Client: I'm starting from a nanobody against a luciferase-like domain-containing protein from the SAR202 cluster; the sequence may be one domain of it. Both chains are numbered sequentially from their first residue.
Target sequence: MKFALFFLASWTEKDTVHQSRVYREVLEQVQYAEELGFDSLWIAEHHSSRYGIFPSLMPILSHIAAKTKTIRLGAGVSVLPFHNPIRLAEEAAMVDLLSDGRLNFGVGRGSADYEYGNFKIDFDSRDDRFREVLDIILGLWTTEDFTYHGRYY
Starting nanobody: QVQLVETGGGLVQAGGSLRLSCAASGRTDDLLLMAWFRQAPGTEREFVALITLFGHTKYADSVKGRFVISRDNDKNMAYLQMNSLKSEDTAIYYCGASTFVRPSKRGSVEQFQYWGQGTQVTVSS

Predicted complex (target, then binder):
Amino acid sequence: MKFALFFLASWTEKDTVHQSRVYREVLEQVQYAEELGFDSLWIAEHHSSRYGIFPSLMPILSHIAAKTKTIRLGAGVSVLPFHNPIRLAEEAAMVDLLSDGRLNFGVGRGSADYEYGNFKIDFDSRDDRFREVLDIILGLWTTEDFTYHGRYY
Amino acid sequence: QVQLVETGGGLVQAGGSLRLSCAASGRTDDLLLMAWFRQAPGTEREFVALITLFGHTKYADSVKGRFVISRDNDKNMAYLQMNSLKSEDTAIYYCGASTFVRPSKRGSVEQFQYWGQGTQVTVSS
Repeated sequence: MKFALFFLASWTEKDTVHQSRVYREVLEQVQYAEELGFDSLWIAEHHSSRYGIFPSLMPILSHIAAKTKTIRLGAGVSVLPFHNPIRLAEEAAMVDLLSDGRLNFGVGRGSADYEYGNFKIDFDSRDDRFREVLDIILGLWTTEDFTYHGRYY
Repeated sequence: QVQLVETGGGLVQAGGSLRLSCAASGRTDDLLLMAWFRQAPGTEREFVALITLFGHTKYADSVKGRFVISRDNDKNMAYLQMNSLKSEDTAIYYCGASTFVRPSKRGSVEQFQYWGQGTQVTVSS
């Protein structure tokens, strides 16, 4: 039986010192879960009102990778329409390499209307954008000499 | 959860062809990768081919030019057309699938979350 740890980040902290402490506490929880034999962790991408705890998954997963040895590192999930597909593919590959192959790259389109507004992206385009970014990322990781001419990217 | 069921295995003469099918059922939305692996007695499970949700493919060198992987996303099916079969292709063939990607592990057993029970392919000389 495999157990997974899932982090949903939601906060309204107003003190920057407190925000740093939250990240340290997450790392301590992850390290403890690894000691207990948890198979994986998953972190959700959120772009909250002022400061999101995990607005960018690859930085936090890279940091966790440096402090752990066996636990698998999950993007649960990267919200693809908010990313340039080439940069995300490169960053995810780097995290995977730095962790000796522990990255689980999960994908989603997100459902938060206000996050799309903050990125100045039409909410109704989310499915088409998701498919395009995903197609590009999978192509980049699977095919030699991959080239893509998409509508959005 | 996703269940995978392979069909189409059997006995075939060297030089012949077989087509394997893999039916996925359950929560099959966003199966990013589907793949075929094989295992001969006394060996580890070996990568054969994979196909992404959008049709990008990768093949093991030992099967390039002879095997073709395809998928039908509307039917949640993956297929392996095996041509010019050799005795070395004798194995149990397993279908694998995953909803996430491990970028450096895509051709490994570790990439895939779900597995079928396998179907036997036997190639006689």
How does this design sit on the target?

Consultant: Everything here, from structures to outcomes, is computed; no binding measurement stands behind any of it. In the model, three loops share the work. In CDR1, L32 rests on the target's V107 and L134. In CDR2, T52 and F54 lie along a target helix, touching L138 and, for F54, also R131, L134 and D135. H56 is the busiest residue there: its side chain hydrogen-bonds to D135, both side chain and backbone, and to the backbone of G139, while packing against L138, G139, T142 and F146.

CDR3 covers the other side. F100 lies against the target's W42 and N104, and V101 pairs backbone to backbone with F105 while touching W141. R102 hydrogen-bonds to N104 but sits close to R72, which carries the same charge. P103 contacts D96, L103 and W141, S104 hydrogen-bonds to D96 through both backbone and side chain, K105 rests on G101, and R106 reaches the backbone and ring of W141.

Client: Take CDR2 first. What does F to Y at position 54 do?

Consultant: Predicted affinity stays about the same, so the template is unchanged. Y54 touches the same four target residues as F54: R131, L134, D135 and L138. The ring is kept, and the added hydroxyl finds no new listed partner, which probably explains the small effect.

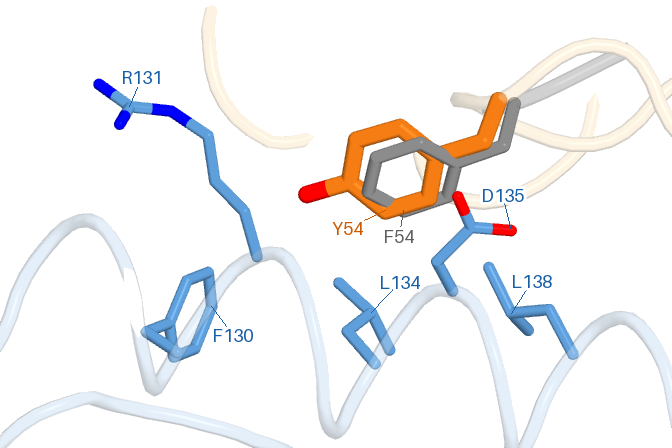
F to Y at position 54, beside target residues F130, R131, L134, D135 and L138; the old side chain is gray, the new one orange and the target's residues blue. In every panel, a dashed line is a polar contact in that particular model; only those that persist from model to model count as bonds in the text.

Client: The next round has three edits together: L to G at position 32, R to K at position 102 and P to T at position 103.

Consultant: The trio ranks far lower, and the template stays. None of the three new residues is placed with confidence, so there are no reliable new contacts to compare. What is put at risk is L32's contact with V107 and L134, R102's hydrogen bond to N104, and P103's packing on D96, L103 and W141. G has no side chain to replace L, and K keeps the positive charge near R72, but the round can't say which edit matters most.

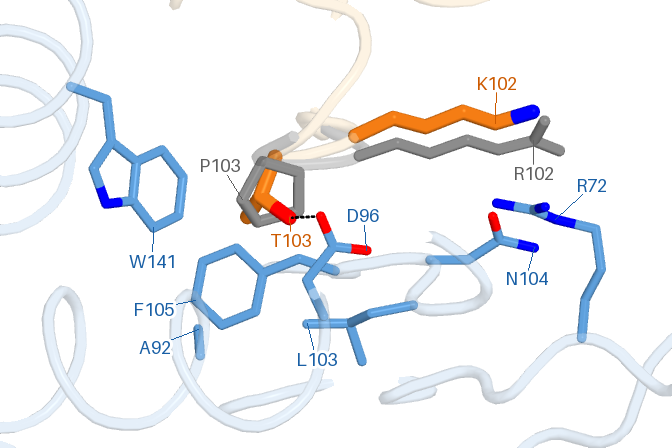
R to K at position 102 and P to T at position 103, near target residues R72, D96, L103, N104 and W141.

Client: And R to T at position 102 alone?

Consultant: This edit is predicted to strengthen binding, and it joins the template. R102 has its charge near the target's R72. T102 hydrogen-bonds to R72 instead, keeps a hydrogen bond to N104, adds one to the backbone of L103, and touches G101 and L103. P103 loses its contact with L103. A likely reason for the gain is that a small neutral side chain removes the clash of like charges.

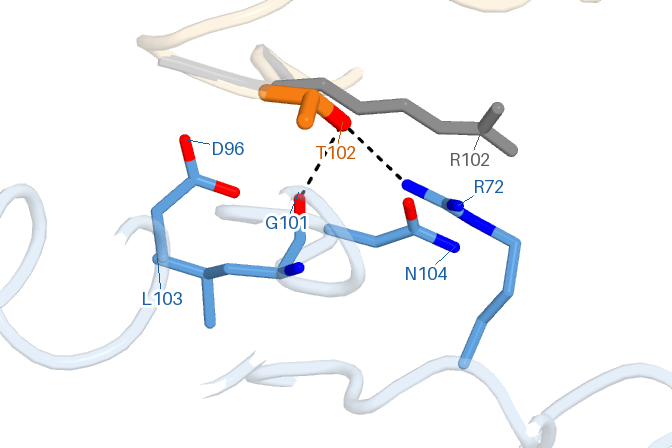
R to T at position 102, with target residues R72, D96, G101, L103 and N104.

Client: With T102 in place, what about F to Y at position 100?

Consultant: It ranks level with the template, which therefore keeps F100. Both side chains pack against the target's W42 and N104. Since both are aromatic and of similar size, little change is unsurprising.

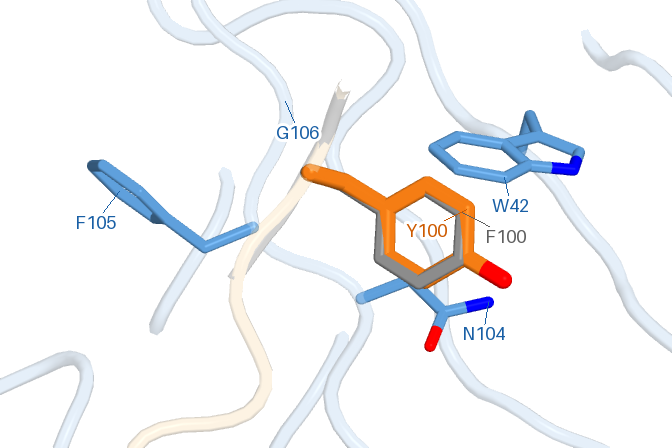
F to Y at position 100, near target residues W42, N104, F105 and G106.

Client: Another three-edit round: F to Y at position 54, V to F at position 101 and K to R at position 105.

Consultant: Together they are predicted to leave binding about where it was, and none is carried forward. Y54 keeps F54's contacts. F101 retains the backbone pairing with F105 and the contact with W141, and adds L138. R105 still touches G101 and gains a hydrogen bond to the backbone of D100. Against that, T102 loses its hydrogen bond to N104, and R106 loses its packing on W141. Gains and losses may offset each other, though the round doesn't separate them.

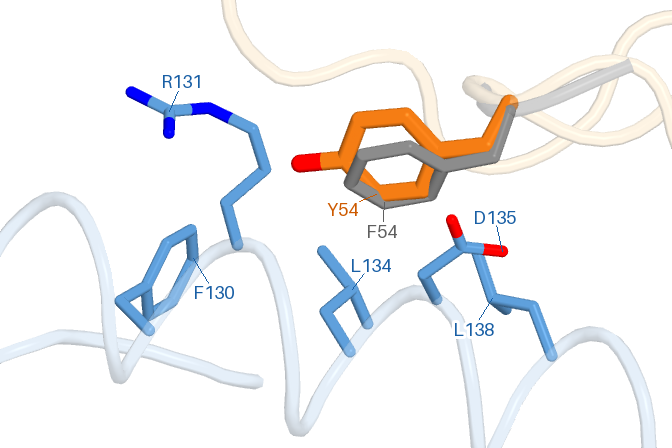
F to Y at position 54, shown with target residues F130, R131, L134, D135 and L138.

Client: Now F to Y at position 54, F to Y at position 100 and R to M at position 106.

Consultant: Predicted affinity increases, and all three edits enter the template. Y54 keeps R131, L134 and D135 but loses L138, while Y100 stays on W42 and N104. M106 gives up R106's hydrogen bond to the backbone of W141, yet still packs on W141 and adds T142, which the binder's K58 now touches too. The two F to Y edits each made little difference alone in earlier rounds, which points towards M106, but no round tests it by itself.

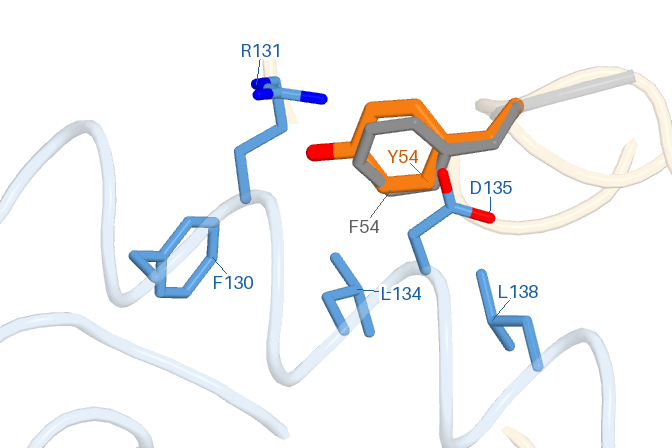
F to Y at position 54, against target residues F130, R131, L134, D135 and L138.

Client: Back to CDR1, then: L to F at position 32?

Consultant: That edit ranks lower, so L32 stays. In the current template L32 touches only V107; F32 touches V107 and L134, and Y54 picks up L138 as well. The contact list grows while the prediction worsens, so the contacts don't explain this result.

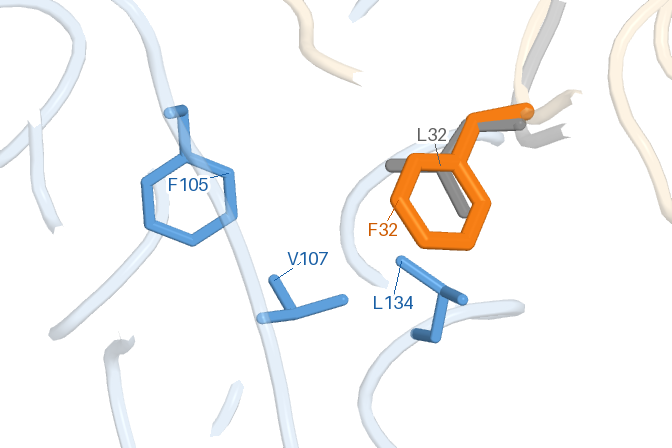
L to F at position 32, beside target residues F105, V107 and L134.

Client: Next, L to Y at position 32, Y to I at position 54 and T to H at position 102, all at once.

Consultant: The combination is predicted to impair binding severely, and the template holds. No new residue has a dependable position. The edits replace L32 at V107, Y54 at R131, L134 and D135, and T102 with its hydrogen bonds to R72, N104 and the backbone of L103. H is bulkier than T in that last spot, which may not help, but blame can't be assigned to one edit.

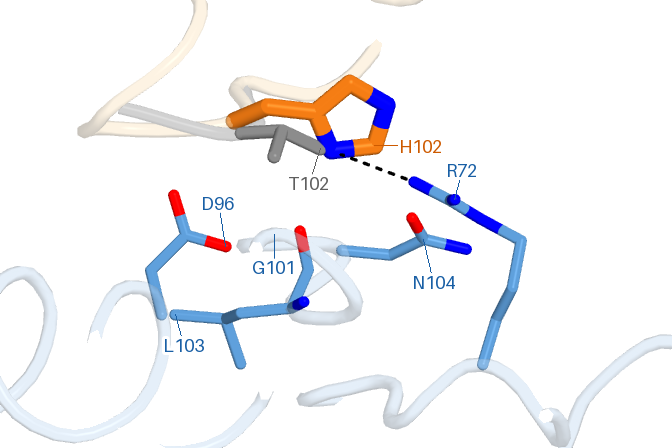
T to H at position 102, near target residues R72, D96, G101, L103 and N104.

Client: What if position 54 goes from Y to F?

Consultant: There is no real change in predicted binding, and Y54 remains. F54 touches the same R131, L134 and D135. The hydroxyl seems to contribute little here, in line with the first round.

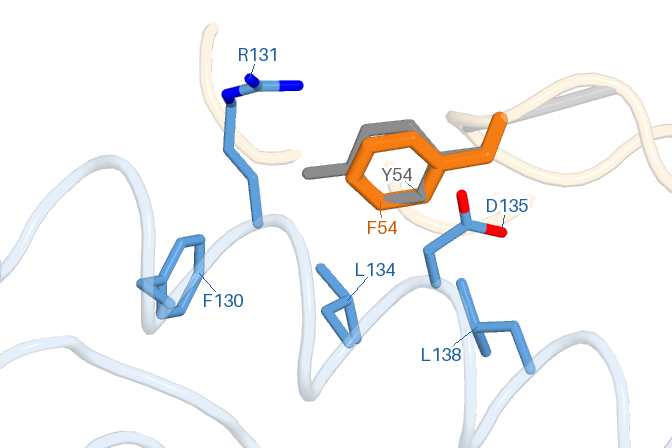
Y to F at position 54, with target residues F130, R131, L134, D135 and L138.

Client: And Y to F at position 100?

Consultant: Again the design ranks about equal to the template, which keeps Y100. Contacts with W42 and N104 are the same either way, so the aromatic ring is probably what both versions share in usefulness.

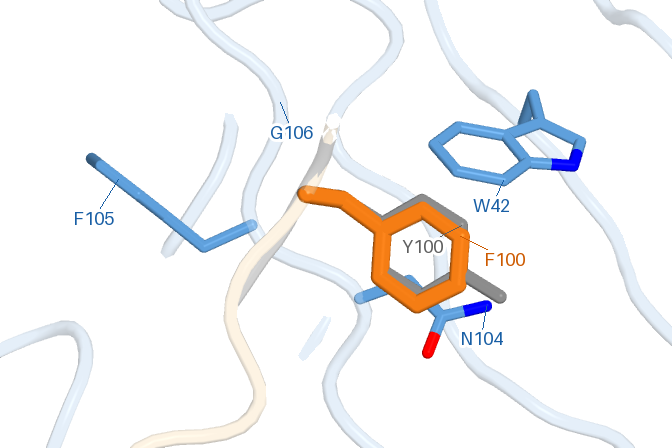
Y to F at position 100, facing target residues W42, N104, F105 and G106.

Client: Three edits in CDR2: T to I at position 52, L to I at position 53 and H to N at position 56.

Consultant: Predicted affinity decreases sharply, and none is kept. I52 holds L138 and adds T142, while I53 makes only a marginal contact with L134, losing L53's equally slight one with L138. The largest visible change is at position 56: N56 hydrogen-bonds to T142 and T143 but loses H56's hydrogen bonds to D135 and G139 and its packing. That loss is a plausible cause, though not an isolated one.

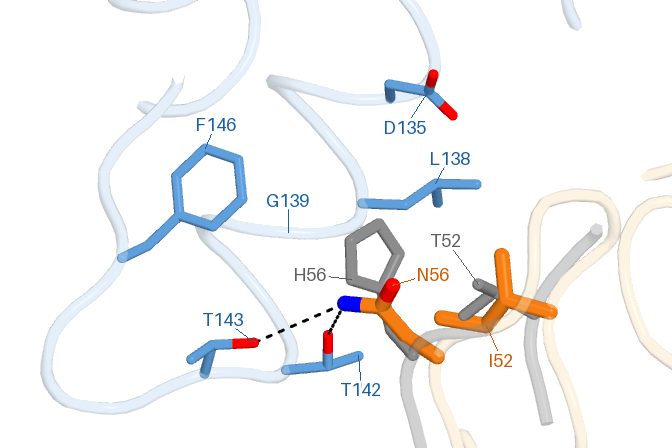
T to I at position 52 and H to N at position 56, around target residues D135, L138, G139, T142, T143 and F146.

Client: How about Y to P at position 54?

Consultant: It is predicted to bind about as well as the template, which doesn't change. P54 keeps L134 and D135, loses R131 and gains L138. Exchanging one neighbour for another may be why the effect is small.

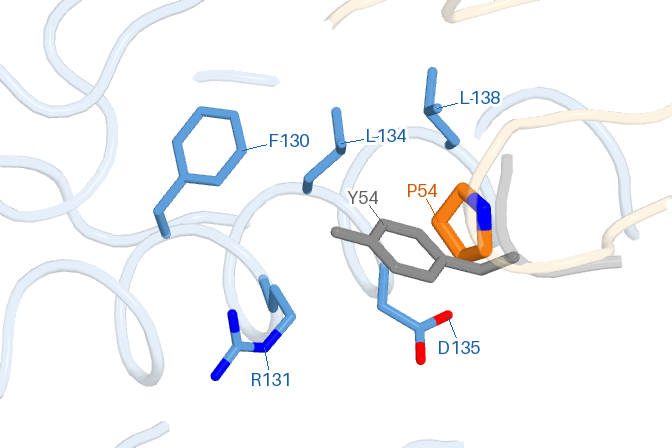
Y to P at position 54, by target residues F130, R131, L134, D135 and L138.

Client: And a charged residue there, Y to E at position 54?

Consultant: Predicted binding barely moves, and Y54 stays. E54 forms a salt bridge with R131 and still packs on L134 and D135, but its negative charge lies close to that of D135. Attraction and repulsion may roughly cancel.

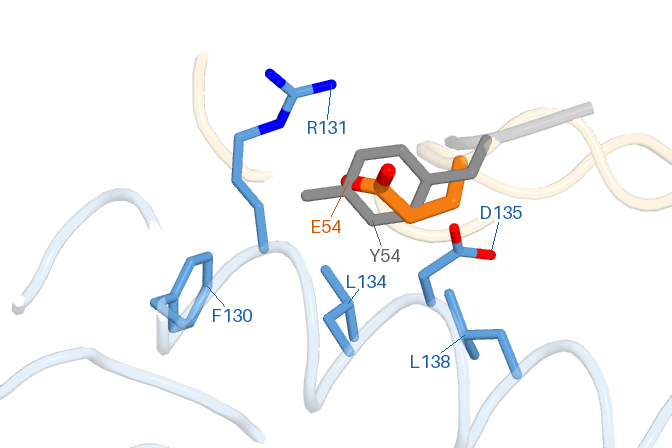
Y to E at position 54, between target residues R131 and D135, with F130, L134 and L138 also drawn.

Client: Consider T to L at position 52 by itself.

Consultant: This one is predicted to weaken binding, so T52 is retained. L52 touches L138 just as T52 does, and the only listed loss is H56's packing on F146. The contacts give no clear reason for the drop.

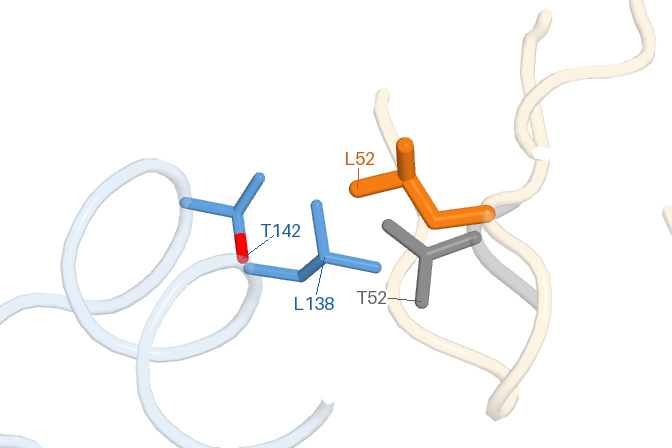
T to L at position 52, close to target residues L138 and T142.

Client: Y to L at position 54?

Consultant: The edit ranks about the same, and the template stands. L54 keeps R131, L134 and D135. H56 gains packing on D135 and loses it on F146, the same loss seen with L52, so that loss alone doesn't account for the previous result. A greasy side chain without a ring seems sufficient here.

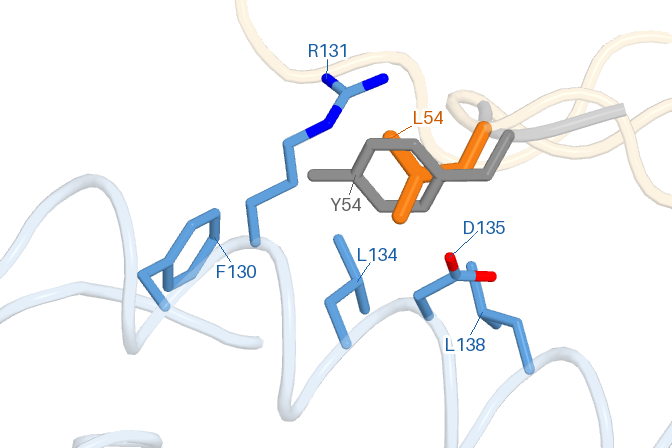
Y to L at position 54, over target residues F130, R131, L134, D135 and L138.

Client: And L to V at position 53?

Consultant: Predicted affinity holds steady, and L53 is kept. Both side chains only graze L134 and L138, so trimming one nonpolar residue to another probably has little to act on.

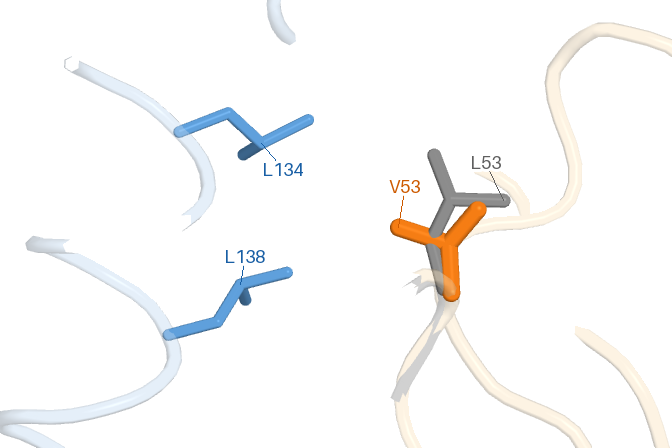
L to V at position 53, near target residues L134 and L138.

Client: Which design stands at the end, and how does it compare with the start?

Consultant: The best is the template set by the round that brought in M106. It carries Y54, Y100, T102 and M106, and it ranks far higher than the starting design.
Final design: QVQLVETGGGLVQAGGSLRLSCAASGRTDDLLLMAWFRQAPGTEREFVALITLYGHTKYADSVKGRFVISRDNDKNMAYLQMNSLKSEDTAIYYCGASTYVTPSKMGSVEQFQYWGQGTQVTVSS

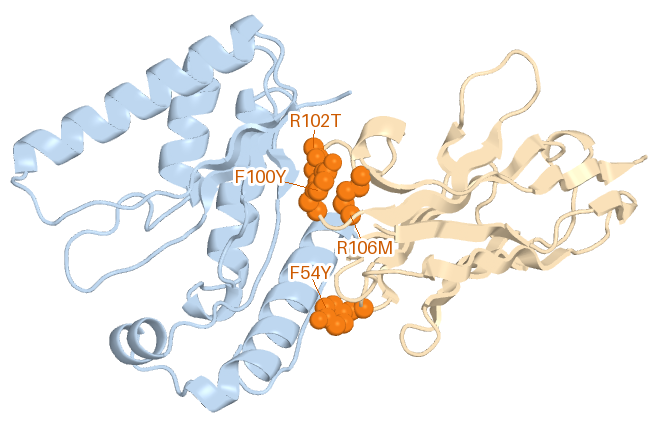
The whole final complex, target in pale blue and binder in pale orange, with the changed side chains at positions 54, 100, 102 and 106 as orange spheres.

Client: So what does this target want from a binder?

Consultant: The clearest lesson is at position 102. Beside the target's R72 and N104, the predictions favor a small, neutral side chain that can hydrogen-bond, and T is predicted to do better than R. K and H appear only in combinations that rank far lower. At position 106, M beside W141 and T142 looks favorable, but it arrives with two other edits.

Position 100 accepts F or Y against W42 and N104; nothing non-aromatic is tested. Position 54 is tolerant: F, Y, P, E and L all rank about equally, and I is seen only in a poor combination. Position 53 takes L or V alike.

Elsewhere, caution is favored. Keep L32, since F ranks lower, and T52, since L does. Keep H56 for its hydrogen bonds to D135 and G139, although its replacement by N is never tested alone. P103 is changed only within a poor trio, and S104, with its hydrogen bonds to D96, is never changed, so leaving both is prudent. Above all, avoid placing positive charge near R72, and don't assume that a larger side chain or a longer contact list means better predicted binding.